A phenylalanine stands out among the many glutamates of the binding site on our target, a DUF7344 domain-containing protein from Natrialbaceae. The binder is an antibody Fv with heavy and light chains, each numbered sequentially.

Target: MSNVPSESSKNGSDTVDTALEALSHVHRFQLLQSLCEEDPQEAVIASVTDSVERGRDVKSVQIELYHLHLPKLEEAGFIEWEREHDQVSKGPNFDTIEKLLERLSEGRNRELLFN

Starting design: VH: EVQLLESGGGLVQPGGSLRLSCAASGFDIRKSRGMWVRQAPGKGLEWVSGISAFSFRIVYADSVKGRFTISRDNSKNTLYLQMNSLRAEDTAVYYCAYLKKDEKTGLYFWIWGQGTMVTVSS VL: DIQMTQSPSTLSASVGDRVTITCRASQSIYSLLAWYQQKPGKAPKLLIYKASNLLSGVPSRFSGSGSGTEFTLTISSLQPDDFATYYCQQMGLASTFGQGTKVEIK

In silico complex, binder last:
């Protein structure tokens, strides 16, 4: 007898928790927020805009992006990553990301997330 | 039709304050990247301030840091620039601009307002 | 802030000429560069974004190229409507502009 949860167990609560975890890292937050501005984008471009302005090491950001963040976001369905052209676009679960960003932007919490 | 309309410019003395408004119609500014750009008479374009989608990132030119504040009121679909401690060198036409998707082509382009004149003079 | 340097500052040309304007960034901006056209009394008009992407409604005689620190705007055959001032801009949130290139009738 299978104990695998049905797809209904991945309701809005589970997706919200996963989206909050996705948004908890500054580079994932910046990528996801940038997709709200422009979709699709080259992954490298989406990742470096803020790092250039903050003077951060772009190489280390890119290493983390490709090895950790893009696979994590793709697995959660928040992005679609086309590897041949290194293009990222909004995934099937991206609407949850947009709703959370909108809610976070309505209050002081946005300042806590980015400083 | 998509439009940006700046207002709030005028004549002000050094040390004074003004608030510029950029009212958007025909699209929702909440999810769009925006900026303020100024142009002193006879001079080139100078970027002043930028704001990301949902206002999570806000940046200023060094020349205006601590004096100018960019903000967004989503309920009025309006971007603001609060300018304090104004100086003669702040005299310029101030433009707002937003990055918007062309629905026909899927490509993104900047739309600009017409500008509002700020004159800082004794 | 990243400095953007355009050359030339002024360019005299005739209708039909091929015009080339160069923009250099003080550090790599990858492909994050936009080109604008501005006529007196008007707001700037975006021509090209991300170095080479021509905006809808912009004539195909305009093209952009480059990446990293050096970028070029080309007008393949100058038309009367193209006499204007052109600006490059790095496309980060801190969106600094070049000083401009005025294209004048010869």
């Amino acid at each position: 007898m299978s104990n695998v949860p049905s797809e209904s167990s991945k309701n809005g609560s589970d997706t919200v928790d996963t989206a909050l975890e996705a948004l908890s890292h500054v580079h994932r937050f910046q990528l996801l927020q940038s997709l709200c501005e422009e979709d699709p984008q080259e992954a490298v471009i989406a990742s470096v805009t803020d790092s250039v302005e903050r003077g951060r090491d772009v190489k280390s950001v890119q290493i983390e992006l490709y090895h950790l963040h893009l696979p994590k976001l793709e697995e959660a369905g928040f992005i679609e990553w086309e590897r041949e052209h290194d293009q990222v676009s909004k995934g099937p679960n991206f609407d949850t990301i947009e709703k959370l960003l909108e809610r976070l932007s309505e209050g002081r919490n946005r300042e806590l997330l980015f400083n | 039709e998509v439009q940006l309309l700046e207002s709030g410019g005028g004549l002000v003395q050094p040390g004074g304050s003004l608030r510029l408004s950029c009212a958007a119609s025909g699209f929702d500014i909440r999810k769009s990247r925006g900026m303020w750009v100024r142009q002193a008479p006879g001079k080139g374009l100078e970027w002043v301030s930028g704001i990301s989608a949902f206002s999570f990132r806000i940046v200023y030119a060094d020349s205006v840091k601590g004096r100018f504040t960019i903000s967004r009121d989503n309920s009025k679909n309006t971007l603001y620039l609060q300018m304090n401690s104004l100086r003669a060198e702040d005299t310029a036409v101030y433009y707002c601009a937003y990055l918007k998707k062309d629905e026909k082509t899927g490509l993104y382009f900047w739309i600009w307002g017409q500008g509002t004149m700020v004159t800082v003079s004794s | 802030d990243i400095q953007m340097t355009q050359s030339p500052s002024t360019l005299s040309a005739s209708v039909g000429d091929r015009v080339t304007i160069t923009c250099r960034a003080s550090q790599s901006i990858y492909s994050l560069l936009a080109w604008y056209q501005q006529k007196p009394g008007k707001a700037p008009k975006l021509l090209i974004y991300k170095a080479s992407n021509l905006l809808s409604g912009v004539p195909s005689r305009f093209s952009g190229s480059g990446s990293g620190t050096e970028f070029t705007l080309t007008i393949s055959s100058l038309q009367p409507d193209d006499f204007a001032t052109y600006y490059c801009q790095q496309m980060g949130l801190a969106s600094t502009f070049g000083q401009g290139t005025k294209v004048e009738i010869k």

All structures and effects of sequence changes here are computed predictions, not measurements.

## Candidate 1

Problem: Is heavy Lys31Trp likely to make the antibody stickier toward the target?

Solution: No, predicted binding is about unchanged, so lysine stays. In CDR-H1, a salt bridge to target Glu98 gives way to packing against the same residue, apparently an even trade.

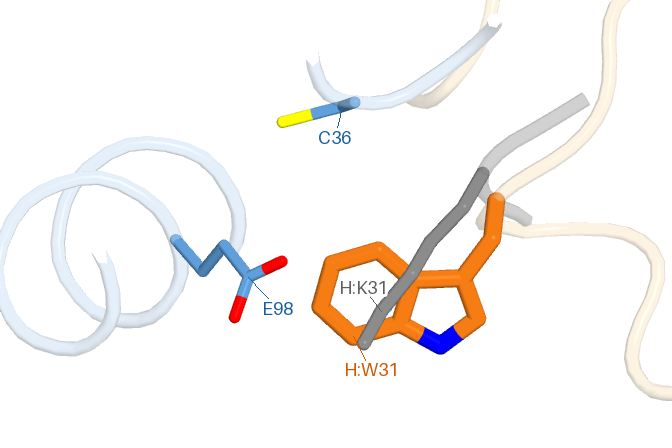
Heavy Lys31Trp near target Cys36 and Glu98, with the old side chain gray, the new one orange and target residues blue. In every panel, a dashed line is a polar contact in that particular model; the text goes by what most predictions agree on, which may be fewer bonds.

## Candidate 2

Problem: Sort heavy Phe54Asn with light Tyr30Phe into a bin: stronger binder, weaker binder or no change.

Solution: Weaker binder, by prediction, and neither is kept. In CDR-H2, Phe54 rests against target Cys36, Leu101, Glu102 and Ser105, whereas polar asparagine only grazes that patch, and the pose shifts. Light Phe30 retains its nonpolar contacts, making asparagine the likelier, though unproven, cause.

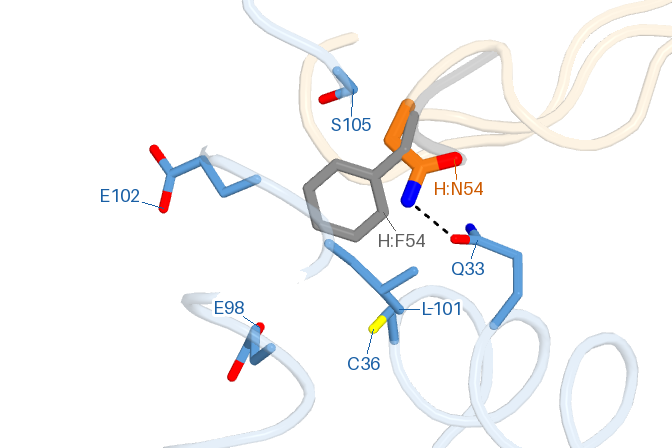
Heavy Phe54Asn near target Cys36, Leu101, Glu102 and Ser105.

## Candidate 3

Problem: True or false: heavy Arg57His is predicted to bind less tightly than the best design so far.

Solution: False; modelled binding is roughly equal, and arginine stays. This CDR-H2 position exchanges salt bridges with target Asp50 and Glu53 for hydrogen bonds to target Gln30 and Arg54. Relief from repulsion by that arginine may offset the loss.

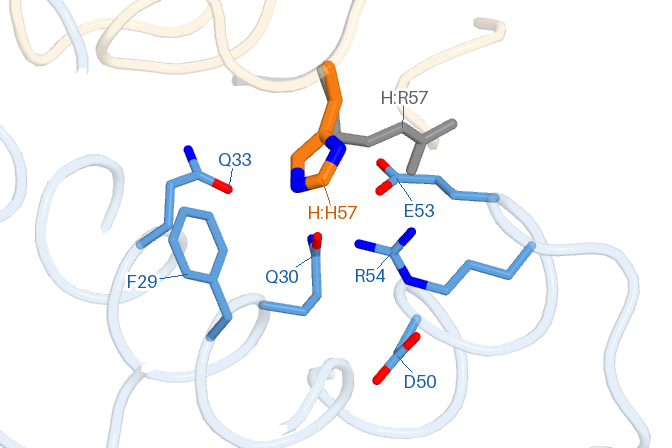
Heavy Arg57His near target Gln30, Asp50, Glu53 and Arg54.

## Candidate 4

Problem: Does heavy Tyr108His strengthen predicted binding?

Solution: No, it stays about the same, and tyrosine remains. Either ring in CDR-H3 lies against target Glu38, while the hydrogen bond to the target backbone moves from Asp39 to Glu37.

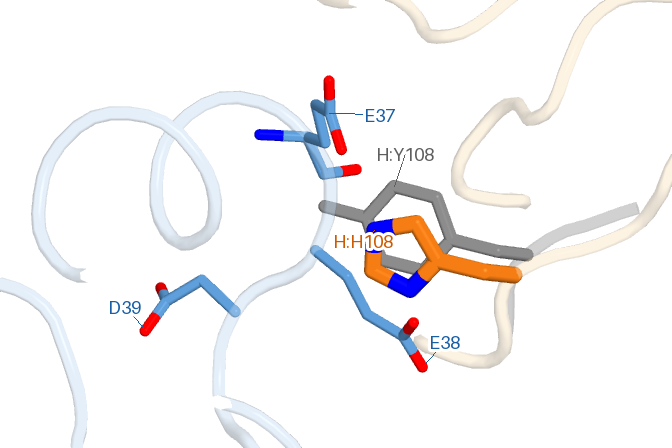
Heavy Tyr108His near target Glu37, Glu38 and Asp39.

## Candidate 5

Problem: Is heavy Tyr108Asp likely to make the antibody stickier?

Solution: No, it is predicted to be less sticky and is dropped. Aspartate loses the backbone hydrogen bond and brings negative charge beside target Glu38. This acidic loop seems to accept a hydrogen-bonding ring more readily than another acid.

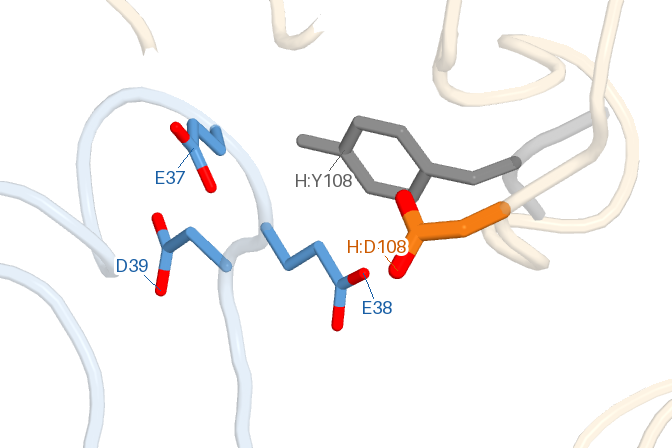
Heavy Tyr108Asp near target Glu37, Glu38 and Asp39.

## Candidate 6

Problem: Where does light Ala94Gly belong: stronger binder, weaker binder or no change?

Solution: No change is predicted, so alanine stays. Glycine in CDR-L3 gives up packing and a backbone hydrogen bond with target Glu53, suggesting that these contribute little.

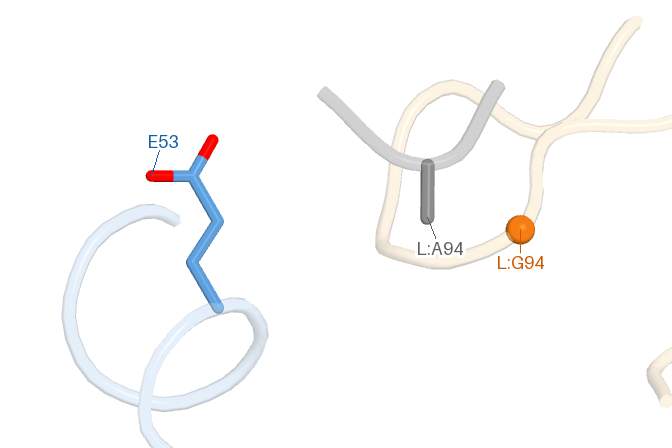
Light Ala94Gly near target Glu53.

## Candidate 7

Problem: True or false: heavy Phe54Leu loosens predicted binding.

Solution: False; it is computed to bind more tightly and becomes the best design so far. Leucine still meets target Leu101 and Ser105 and, unlike asparagine, is nonpolar. It may fit better than the ring, but its reduced contacts do not explain the gain.

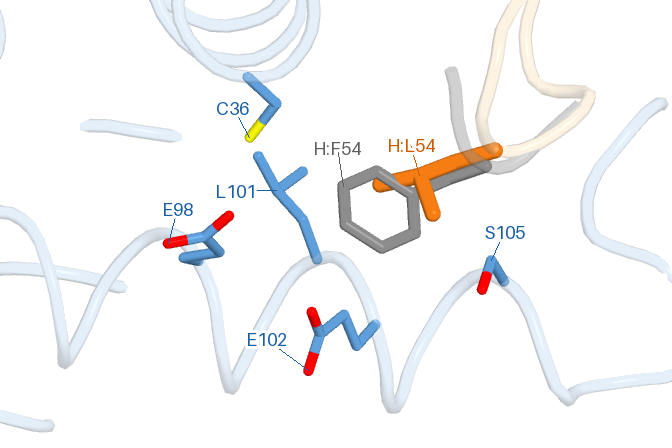
Heavy Phe54Leu near target Cys36, Leu101, Glu102 and Ser105.

## Candidate 8

Problem: Does heavy Phe56Tyr with heavy Arg57Val strengthen binding?

Solution: No, predicted binding gets far weaker, and both are discarded. Phe56, in CDR-H2, nestles among target Phe29, Leu101, Leu104 and Ser105. The pose now shifts, putting tyrosine against target Gln62 and valine against target Asp86. A hydroxyl in a largely nonpolar pocket, the loss of arginine's salt bridges, or both may be responsible.

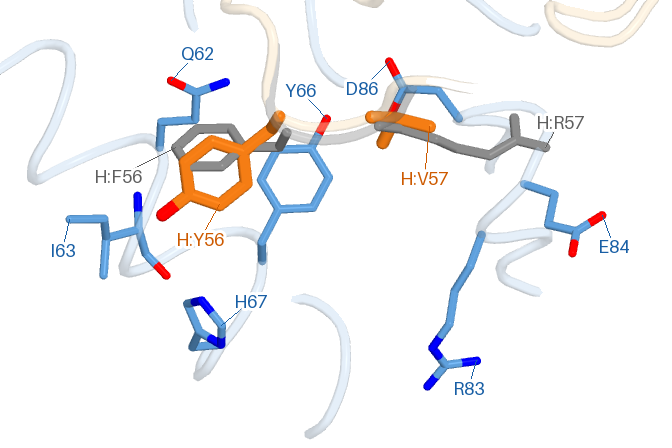
Heavy Phe56Tyr and Arg57Val near target Gln62 and Asp86, with the old binder laid onto the new pose.

## Candidate 9

Problem: Are heavy Ser55Asp, light Ser31Arg and light Gly92Asn together likely to make the antibody stickier?

Solution: Yes, it is predicted to be stickier, and all three carry forward. Light Arg31, in CDR-L1, gains a salt bridge to target Glu42, and light Asn92, in CDR-L3, reaches target Val52. Heavy position 55 makes no lasting contact before or after. The light replacements offer a plausible explanation, but neither is tested alone.

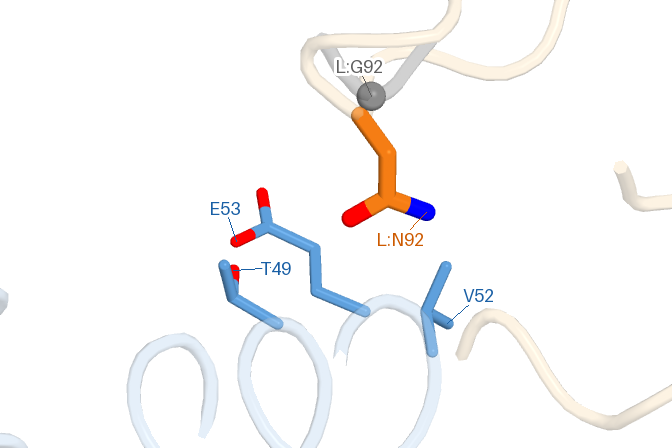
Light Gly92Asn near target Thr49, Val52 and Glu53.

## Candidate 10

Problem: Sort the light-chain trio Arg31Ser, Met91Ile and Asn92Gly: stronger binder, weaker binder or no change?

Solution: Weaker binder, as modelled, so none is kept. The two reversions remove the bridge to target Glu42 and the packing against target Val52. This supports their joint value, although light Ile91, without a stable target contact, could matter indirectly.

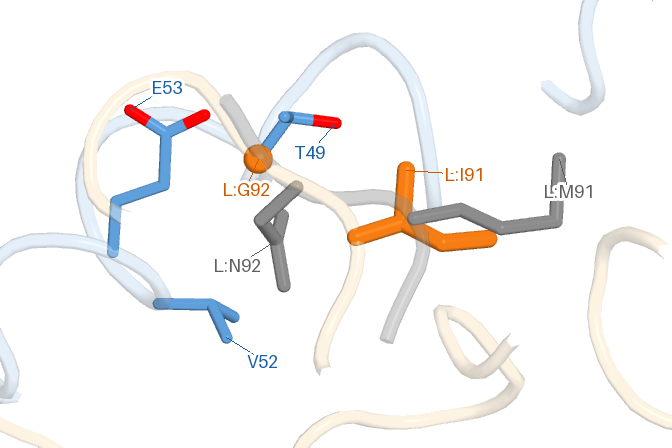
Light Asn92Gly and Met91Ile near target Thr49, Val52 and Glu53.

## Candidate 11

Problem: True or false: heavy Phe56Tyr with heavy Arg57Gln is expected to bind less tightly than the best design so far.

Solution: True, far less tightly by prediction, and both are dropped. Tyrosine stays in the pocket and even hydrogen-bonds to the backbone of target Leu101 and Ser105, while glutamine loses the salt bridge to target Glu53. Since histidine was tolerated at heavy 57, the cost of burying a hydroxyl is a reasonable suspect, but the pairing leaves this open.

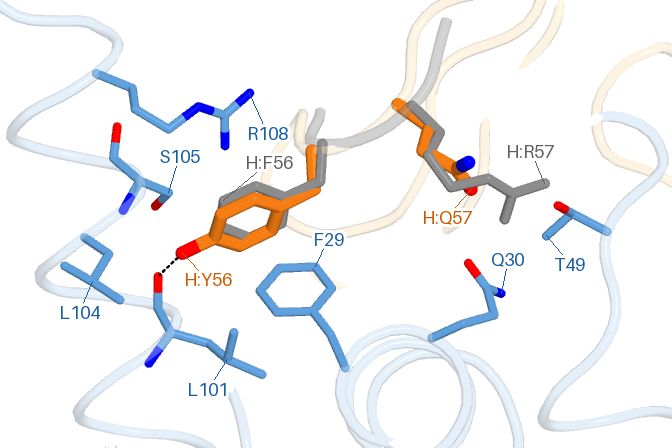
Heavy Phe56Tyr and Arg57Gln near target Phe29, Gln30, Leu101 and Ser105.

## Candidate 12

Problem: Does heavy Phe56Gly with light Leu93Trp strengthen binding?

Solution: No, computed binding gets far weaker, and neither is retained. No reliable placement emerges, so new contacts cannot be read. Glycine removes the pocket-filling ring, while tryptophan adds bulk where leucine only brushed target Glu53; either could hurt.

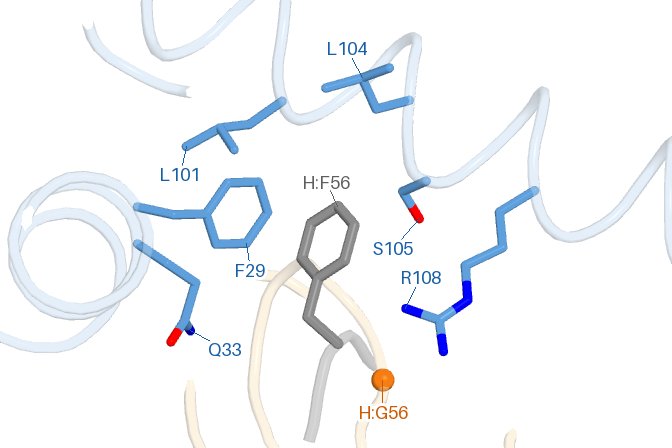
Heavy Phe56Gly laid onto the earlier pose, near target Phe29, Leu101 and Leu104.

## Candidate 13

Problem: Is the heavy-chain trio Arg30Tyr, Ser52Asp and Ala53Ser likely to make the antibody stickier?

Solution: No, it is predicted to be far less sticky and is discarded. Its docking is too uncertain to interpret. Beforehand, heavy Arg30 engages target Glu102 and Glu106, while heavy Ala53 makes backbone hydrogen bonds to target Gln33 and Glu37. Removing a positive charge and adding an acid near target Glu37 may both suit this surface poorly.

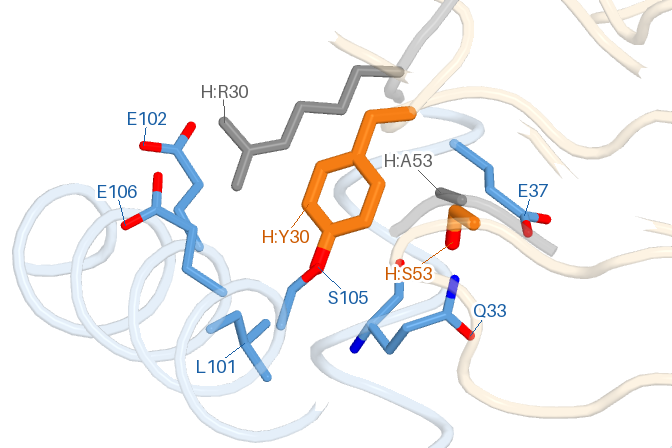
Heavy Ala53Ser and Arg30Tyr laid onto the earlier pose, near target Gln33, Glu37, Glu102 and Glu106.

## Candidate 14

Problem: Which bin fits light Tyr30Val with light Met91Tyr: stronger binder, weaker binder or no change?

Solution: Stronger binder, by prediction, and both carry forward. Valine in CDR-L1 keeps contact with target Ile45 and Val48 but leaves target Glu42 and Val44. Light Tyr91, like methionine, has no persistent target contact, while heavy Phe56 and Tyr108 gain packing. The loops may settle better, though neither replacement can take sole credit.

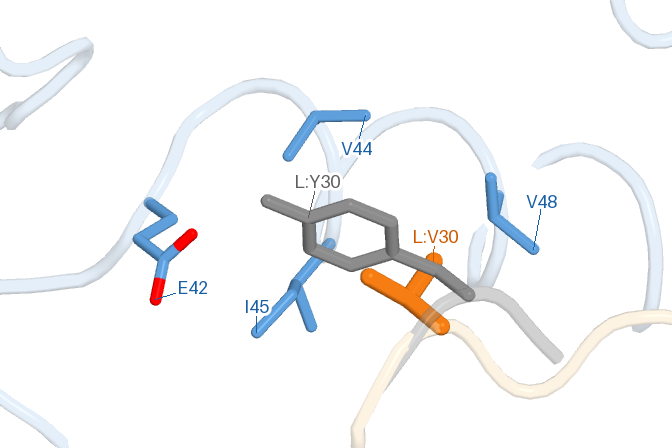
Light Tyr30Val near target Glu42, Val44, Ile45 and Val48.

## Candidate 15

Problem: True or false: heavy Ser52Leu loosens predicted binding.

Solution: True, the predicted loss is large, so serine stays. Leucine in CDR-H2 presses against target Gln33 and Glu37, which serine only skims, while heavy Arg30 and Lys31 lose contacts with target Glu102. The added bulk may disturb the seating of neighboring CDR-H1.

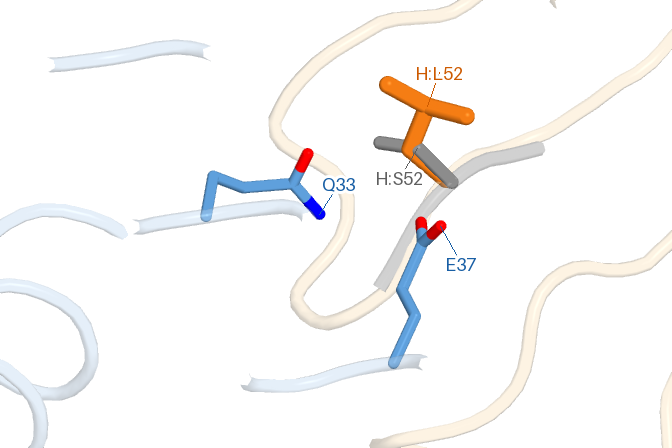
Heavy Ser52Leu near target Gln33 and Glu37.

## What the target wants

Candidate 14 is the best overall, with predicted binding far better than at the start. It carries heavy Phe54Leu and Ser55Asp, plus light Tyr30Val, Ser31Arg, Met91Tyr and Gly92Asn.

Final design: VH: EVQLLESGGGLVQPGGSLRLSCAASGFDIRKSRGMWVRQAPGKGLEWVSGISALDFRIVYADSVKGRFTISRDNSKNTLYLQMNSLRAEDTAVYYCAYLKKDEKTGLYFWIWGQGTMVTVSS VL: DIQMTQSPSTLSASVGDRVTITCRASQSIVRLLAWYQQKPGKAPKLLIYKASNLLSGVPSRFSGSGSGTEFTLTISSLQPDDFATYYCQQYNLASTFGQGTKVEIK

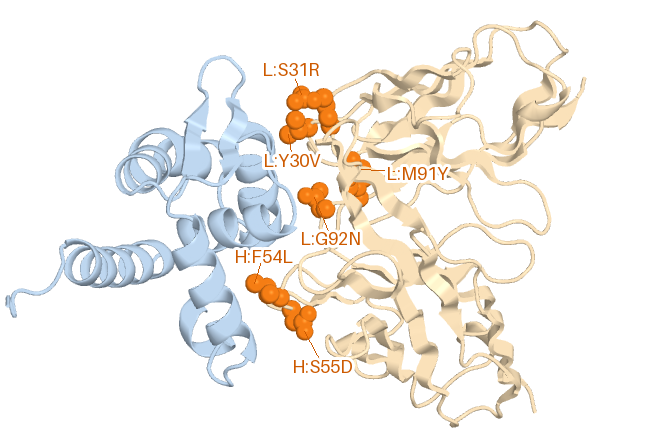
The final complex, with the target pale blue, the binder pale orange and side chains that differ from the start as orange spheres.

The predictions favor nonpolar contacts bordered by positive charge. Heavy Leu54 and Phe56 cover the patch around target Phe29, Leu101 and Leu104, while light Val30 and Leu32 meet target Ile45. Heavy Arg30 and Arg33 and light Arg31 and Lys50 pair with the surrounding glutamates. Light Arg31, Tyr91 and Asn92 are favored in combinations, so their individual worth is uncertain.

The predictions also favor a small residue at heavy 52 and a hydrogen-bonding ring at heavy 108, with some freedom at heavy 31, heavy 57 and light 94. They argue against bulk at heavy 52, acids facing target Glu37 or Glu38 and, on evidence from paired replacements only, a polar residue at heavy 54 or the loss of heavy Phe56.